# Substitutions in a nanobody against an Arthrobacter helix-turn-helix transcriptional regulator

The target, a helix-turn-helix transcriptional regulator from Arthrobacter: MKEGLMVGTMMAPRDVAELYGVTSQELAQWRRANFGPPYFTLGRNTVRYDSGDIEDWFNDPANGYLHDYPVGR

The starting nanobody (VHH), numbered sequentially along its chain: EVQLVESGGGLVQPGGSLRLSCAASGFTFSDYHMSWVRQAPGKGLEWIGRISPKGRASYNPSLESLVTISRDNSKNTLYLQMNSLRAEDTATYYCARGIPNPINISVDSLDYWGQGTTVTVSS

Predicted starting complex, target first:
Amino acid sequence: MKEGLMVGTMMAPRDVAELYGVTSQELAQWRRANFGPPYFTLGRNTVRYDSGDIEDWFNDPANGYLHDYPVGR
Amino acid sequence: EVQLVESGGGLVQPGGSLRLSCAASGFTFSDYHMSWVRQAPGKGLEWIGRISPKGRASYNPSLESLVTISRDNSKNTLYLQMNSLRAEDTATYYCARGIPNPINISVDSLDYWGQGTTVTVSS
């Protein structure tokens, strides 16, 4: 049933941090400030990021969020 | 007027499968992320997963092996395939539309909800 469908991978903050060259602490600070890539809160306090959302956020040059991103301006 | 109407619920035996449908109207379905959420009796809402406008599905890891979300934009219809059902999967299942550009994606980021369809898993 899922063959041939696009499926996003749910990434922990540390996985995002490692892949995109940021820190888990920076990601947490962004969440507290209502900023940064979209995230899910699952269960009580589990944070996950969808791999497609993360790619879109970090790589979108026309996205206003990228101009506000503190790294690499 | 935005409307979401779930169907396909019913009584199913443990180990069984069920496919739920959600008919959407009153908005441009193909522009929105859509989600499935469930609520077991006496419990809180549990997010199952969502699907992007272009069909990329993302799942609650606790449910990923049991469910498949798909959409047919030409029919304005969202689907939830459930397999290997257990008694703990007994719940009301809701179709819901995502707000544009959410940051915290949760049940609070869903602006319109269907009435729900009830699935009972019982031997």

All structures and outcomes below are computed predictions, unverified by measurement.

## Mutant 1

Following substitution of serine 52 to threonine in CDR2 and asparagine 104 to serine in CDR3, predicted binding was enhanced. Position 52 made no stable contact either way, while Ser104 stayed against target Tyr39 but lacked asparagine's hydrogen bond to target Thr41. Elsewhere, binder Arg50 and Arg56 gained salt bridges to target Asp50 and Asp56, respectively, suggesting an indirect benefit. This mutant became the reference, the design on which further substitutions were made.

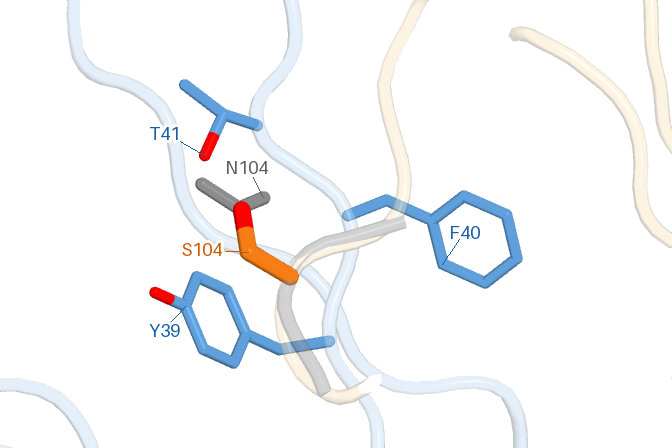
Asparagine 104 (gray) to serine (orange), with target Tyr39, Phe40 and Thr41 (blue). In every panel, a dashed line is a polar contact in that particular model; the text counts only contacts that most of the models share.

## Mutant 2

Alanine 57 to threonine, serine 104 to asparagine and isoleucine 105 to valine, placed in the reference, seemed unfavorable to predicted binding. Thr57 kept CDR2's backbone hydrogen bonds to target Met6 and Gly8, and Asn104 regained target Thr41. The shorter Val105 no longer reached target Pro38, and binder Arg56 lost target Gly8, so reduced packing may have contributed.

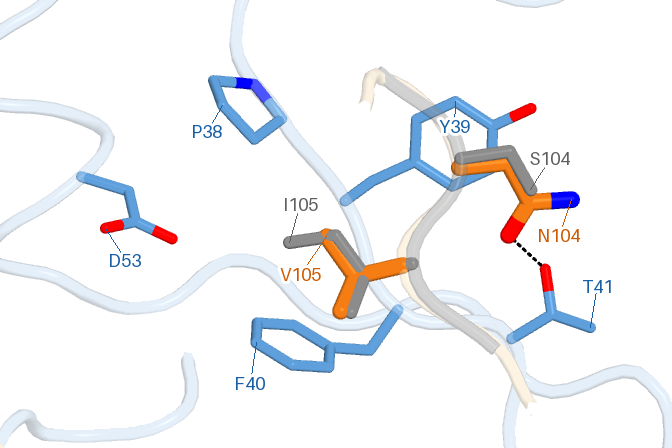
Isoleucine 105 to valine and serine 104 to asparagine, with target Pro38 through Thr41.

## Mutant 3

With alanine 57 to tryptophan, tyrosine 59 to leucine and isoleucine 105 to aspartate, modelled association was strongly disfavored. No reliable complex emerged. Binder Tyr59 had rested on target Lys2 and Val7, and Ile105 on target Pro38, Tyr39 and Phe40. Burying a charge on that hydrophobic patch was one plausible cost.

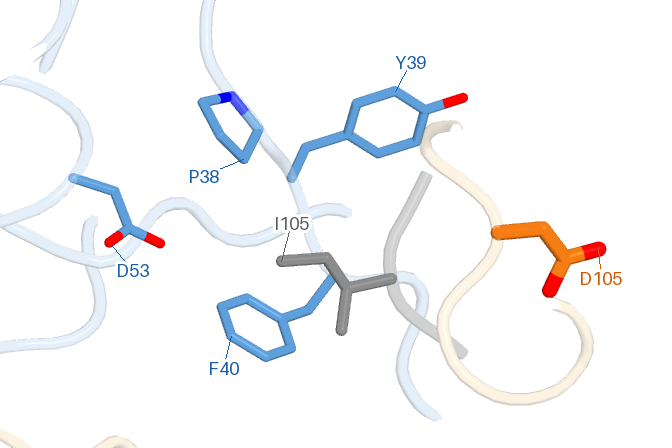
Isoleucine 105 to aspartate, laid onto the earlier pose, with target Pro38, Tyr39 and Phe40.

## Mutant 4

After tyrosine 59 to lysine, isoleucine 103 to histidine and isoleucine 105 to tryptophan, predicted binding was sharply reduced. Both isoleucines had packed against target Tyr39 and paired with its backbone. Rings may have disturbed this close fit, and Lys59 may have repelled target Lys2, but the mutant's placement was too uncertain to tell.

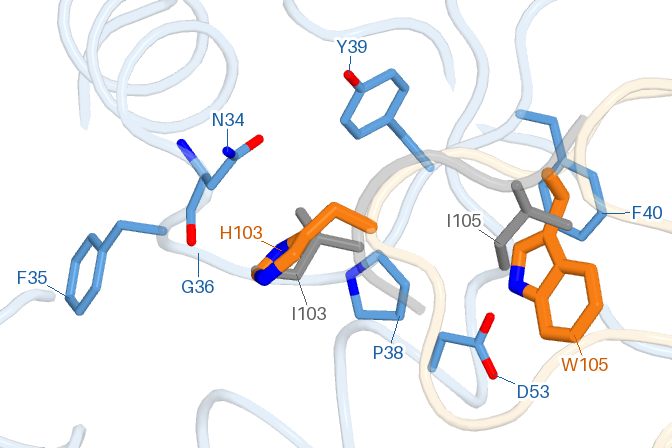
Isoleucine 103 to histidine and isoleucine 105 to tryptophan, with target Asn34, Phe35, Tyr39 and Phe40.

## Mutant 5

Isoleucine 103 to phenylalanine alone appeared highly unfavorable to predicted binding. Ile103 had fitted against target Asn34, Phe35 and Tyr39, whereas the mutant had no dependable pose. Hydrophobicity was evidently insufficient here, and the site probably suited a compact, branched side chain better than a rigid ring.

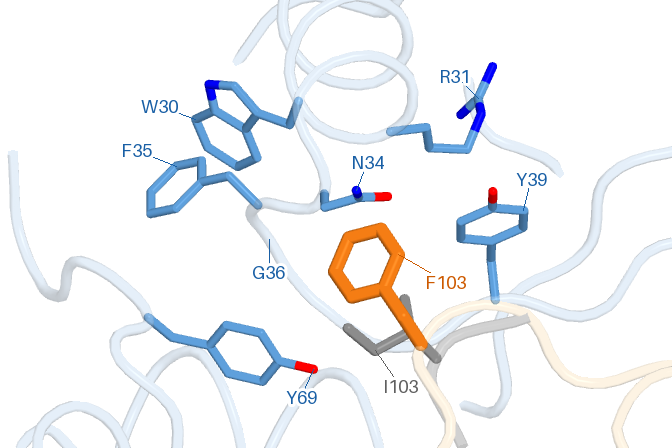
Isoleucine 103 to phenylalanine, with target Trp30, Asn34, Phe35 and Tyr39.

## Mutant 6

For the binder carrying arginine 56 to tyrosine, isoleucine 103 to arginine and serine 104 to arginine, computed association was heavily disfavored. Arg56 had formed salt bridges with target Asp50, Asp53 and Asp56, and the other two had lain against target Tyr39. The new contacts could not be resolved. Given mutant 5, losing Ile103 may have been enough.

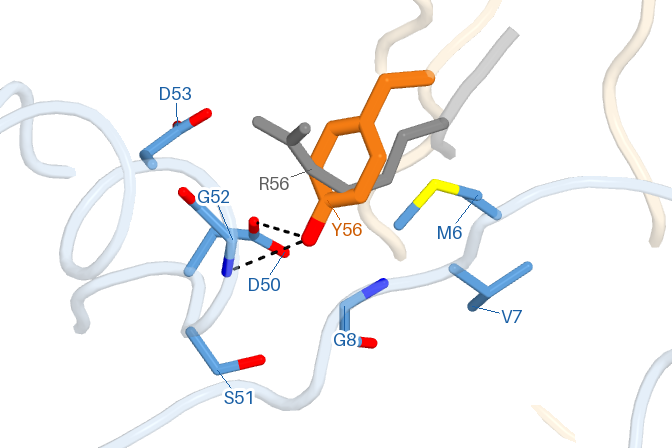
Arginine 56 to tyrosine, with target Met6, Gly8, Asp50 and Asp53.

## Mutant 7

Following arginine 50 to glutamate in CDR2, predicted binding was greatly reduced. Arg50 had leaned on target Phe40 and paired with target Asp50 and Asp53. Reversing its charge likely turned attraction into repulsion, and no credible complex remained.

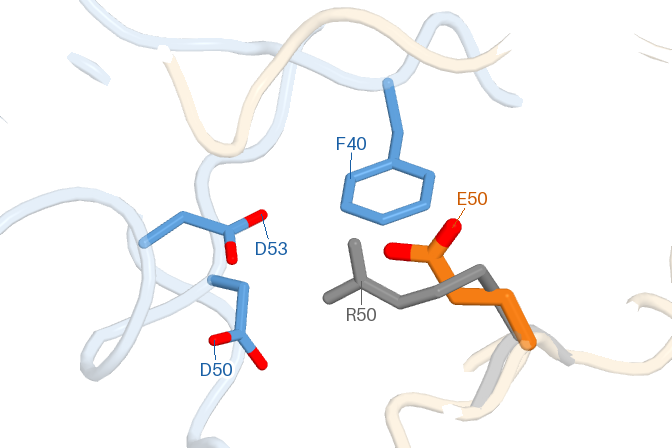
Arginine 50 to glutamate, laid onto the earlier pose, with target Phe40, Asp50 and Asp53.

## Mutant 8

Serine 104 to asparagine seemed inconsequential for predicted binding. Asn104 stayed on target Tyr39 and restored the hydrogen bond to target Thr41 without evident benefit, so the reference kept serine. By inference, the gain in mutant 1 came mainly from Thr52.

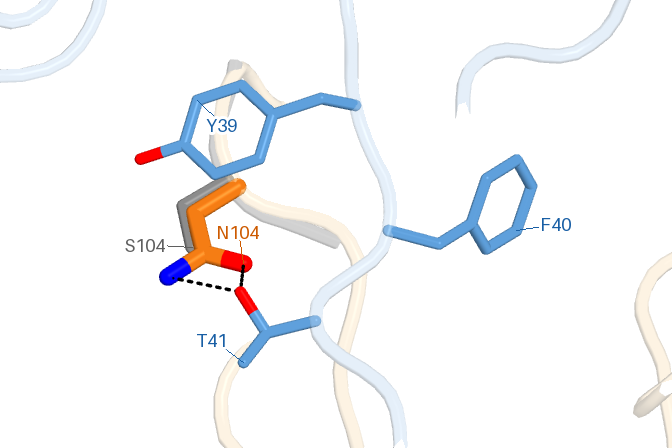
Serine 104 to asparagine, with target Tyr39, Phe40 and Thr41.

## Mutant 9

With threonine 52 to arginine and serine 104 to asparagine, modelled association was strongly disfavored. Unlike threonine, Arg52 reached the target, forming salt bridges to its Asp50, Asp53 and Asp56. Meanwhile, binder Arg56 lost target Met6, Gly8 and Asp56. Since Asn104 alone had been neutral, Arg52 was the likelier cause, perhaps by crowding an acidic patch already served by arginines.

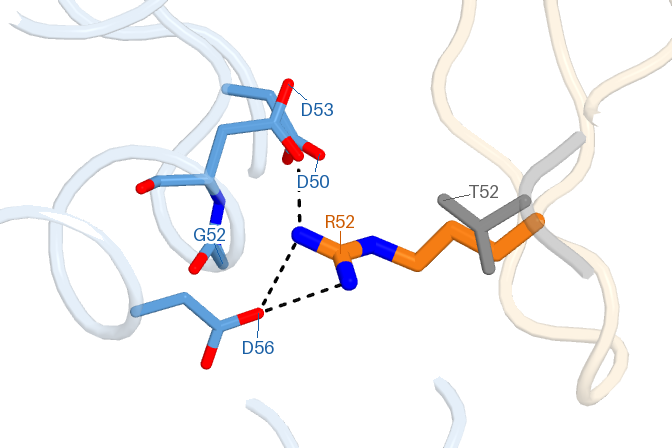
Threonine 52 to arginine, with target Asp50, Gly52, Asp53 and Asp56.

## Mutant 10

After serine 58 to lysine and proline 102 to phenylalanine, predicted binding fell steeply. Ser58 in CDR2 had hydrogen-bonded to target Asp50, while Pro102 in CDR3 had only grazed target Pro38. Either replacement may have been too large, although the mutant could not be placed reliably.

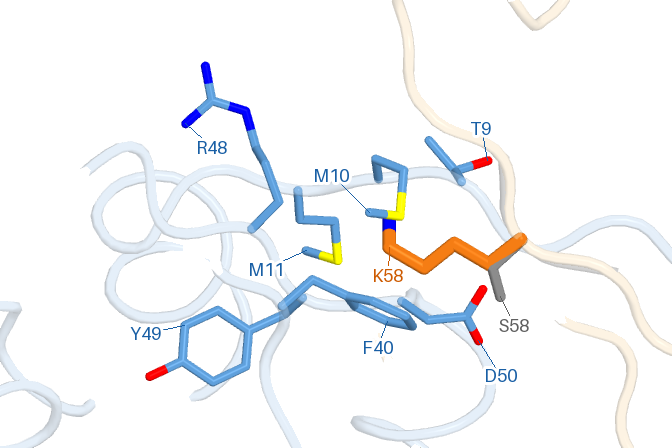
Serine 58 to lysine, laid onto the earlier pose, with target Met10, Arg48 and Asp50.

## Mutant 11

Proline 102 to alanine appeared favorable to predicted binding. Alanine, like proline, merely brushed target Pro38, so the contacts did not explain the gain. Removing proline's backbone constraint may have let CDR3 settle better. Ala102 joined the reference.

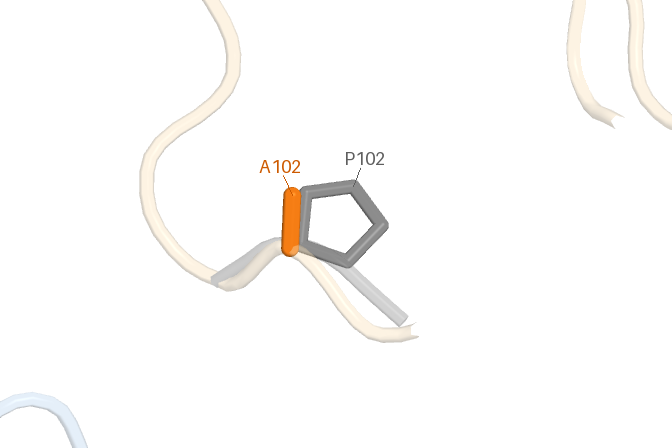
Proline 102 to alanine, with no target residue near enough to draw.

## Mutant 12

For the binder carrying arginine 56 to tyrosine, computed association was on par with the reference. The salt bridges at this position disappeared, but Tyr56 added packing on target Leu5 and hydrogen-bonded to target Asp50 and the backbone of target Gly8 and Gly52. These contacts apparently compensated for the lost charge. The reference retained arginine.

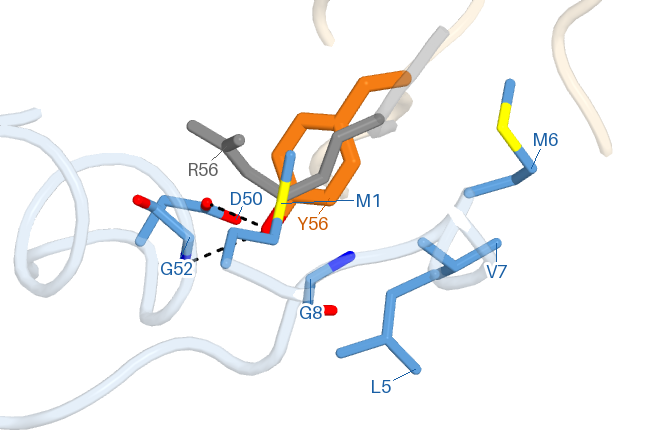
Arginine 56 to tyrosine, with target Leu5 through Gly8, Asp50 and Gly52.

## Mutant 13

Following histidine 33 to serine in CDR1, with glycine 98 to glutamate and aspartate 111 to alanine in CDR3, predicted binding was enhanced. None of these positions had steadily contacted the target, and now only Glu98 skimmed its Phe40. However, binder Ser104 gained a hydrogen bond to target Tyr39, and Ile105 gained backbone pairing with target Thr41 while leaving target Pro38. The loop may therefore have been seated better. All three substitutions entered the reference.

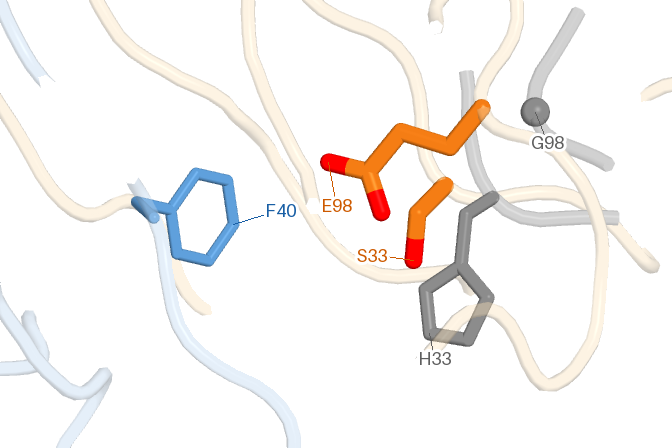
Glycine 98 to glutamate and histidine 33 to serine, with target Phe40.

## Mutant 14

Glutamate 98 to glycine with serine 104 to asparagine seemed highly unfavorable to predicted binding. Gly98 made no lasting contact, and Asn104 hydrogen-bonded to target Thr41 instead of Tyr39. Binder framework residues Trp47 and Pro61 also lost target Met10. Asparagine's earlier neutrality pointed toward the loss of Glu98, although that comparison had used a different reference.

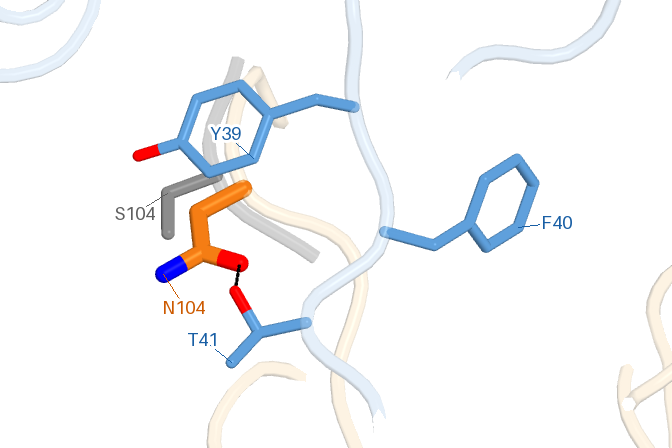
Serine 104 to asparagine, beside target Tyr39 through Thr41.

## Mutant 15

With glutamate 98 to methionine and serine 104 to tryptophan, modelled association was strongly disfavored. Met98 lost the faint contact with target Phe40. Trp104 gave up the hydrogen bond to target Tyr39, but lay against target Tyr39 and Thr41 and bonded to the latter. These contacts hardly explained so large a drop, and suspicion again fell on losing Glu98.

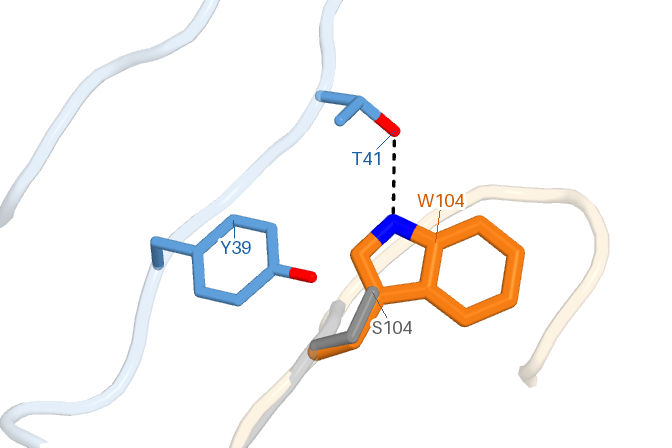
Serine 104 to tryptophan, with target Tyr39 and Thr41.

## Mutant 16

After arginine 56 to glutamate and serine 58 to threonine, predicted binding was greatly reduced, with no trustworthy pose. Glu56 was probably repelled by target Asp50 and Asp53, arginine's former partners. Threonine's extra methyl may also have crowded the site where Ser58 had met target Gly8, Met10 and Asp50.

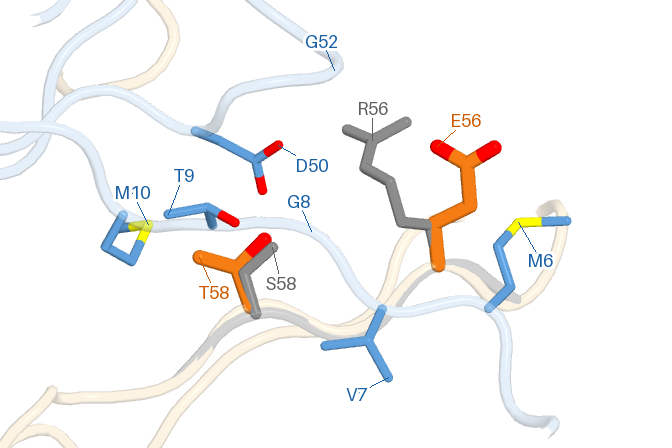
Arginine 56 to glutamate and serine 58 to threonine, laid onto the earlier pose, with target Met6 through Met10 and Asp50.

## What the predictions favored

The best design was mutant 13, predicted to bind far better than the start. It carried Ser33, Thr52, Glu98, Ala102, Ser104 and Ala111.

Its sequence: EVQLVESGGGLVQPGGSLRLSCAASGFTFSDYSMSWVRQAPGKGLEWIGRITPKGRASYNPSLESLVTISRDNSKNTLYLQMNSLRAEDTATYYCAREIPNAISISVDSLAYWGQGTTVTVSS

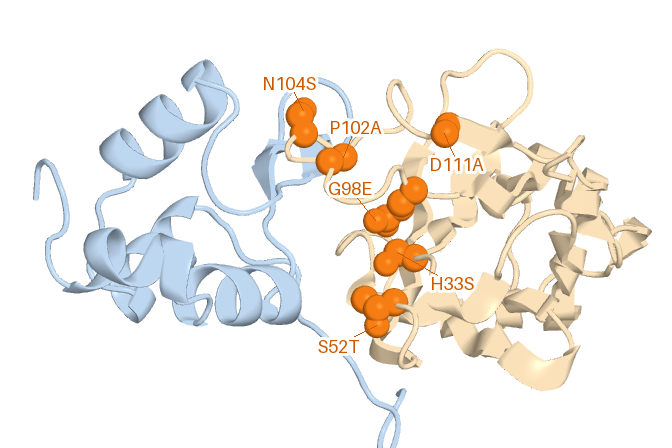
The final complex, with the target pale blue, the binder pale orange and side chains that differ from the start as orange spheres.

In CDR3, the predictions favored isoleucines at 103 and 105, packing on the target's aromatic surface and pairing with its backbone at Tyr39 and Thr41. A small polar residue suited position 104. In CDR2, they favored Arg50 facing the target's aspartates, arginine or tyrosine at 56, backbone pairing at 57 and a small hydrogen-bonding serine at 58. Binder Trp47 covered target Met10, Phe40 and Leu42 but was never varied. Thr52, Ala102 and probably Glu98 appeared to help with little direct contact.

The predictions argued against phenylalanine at 103 and acidic residues facing the target's aspartates. Combined substitutions also cautioned, less conclusively, against arginine at 52, bulk or charge at 105, and larger residues at 58.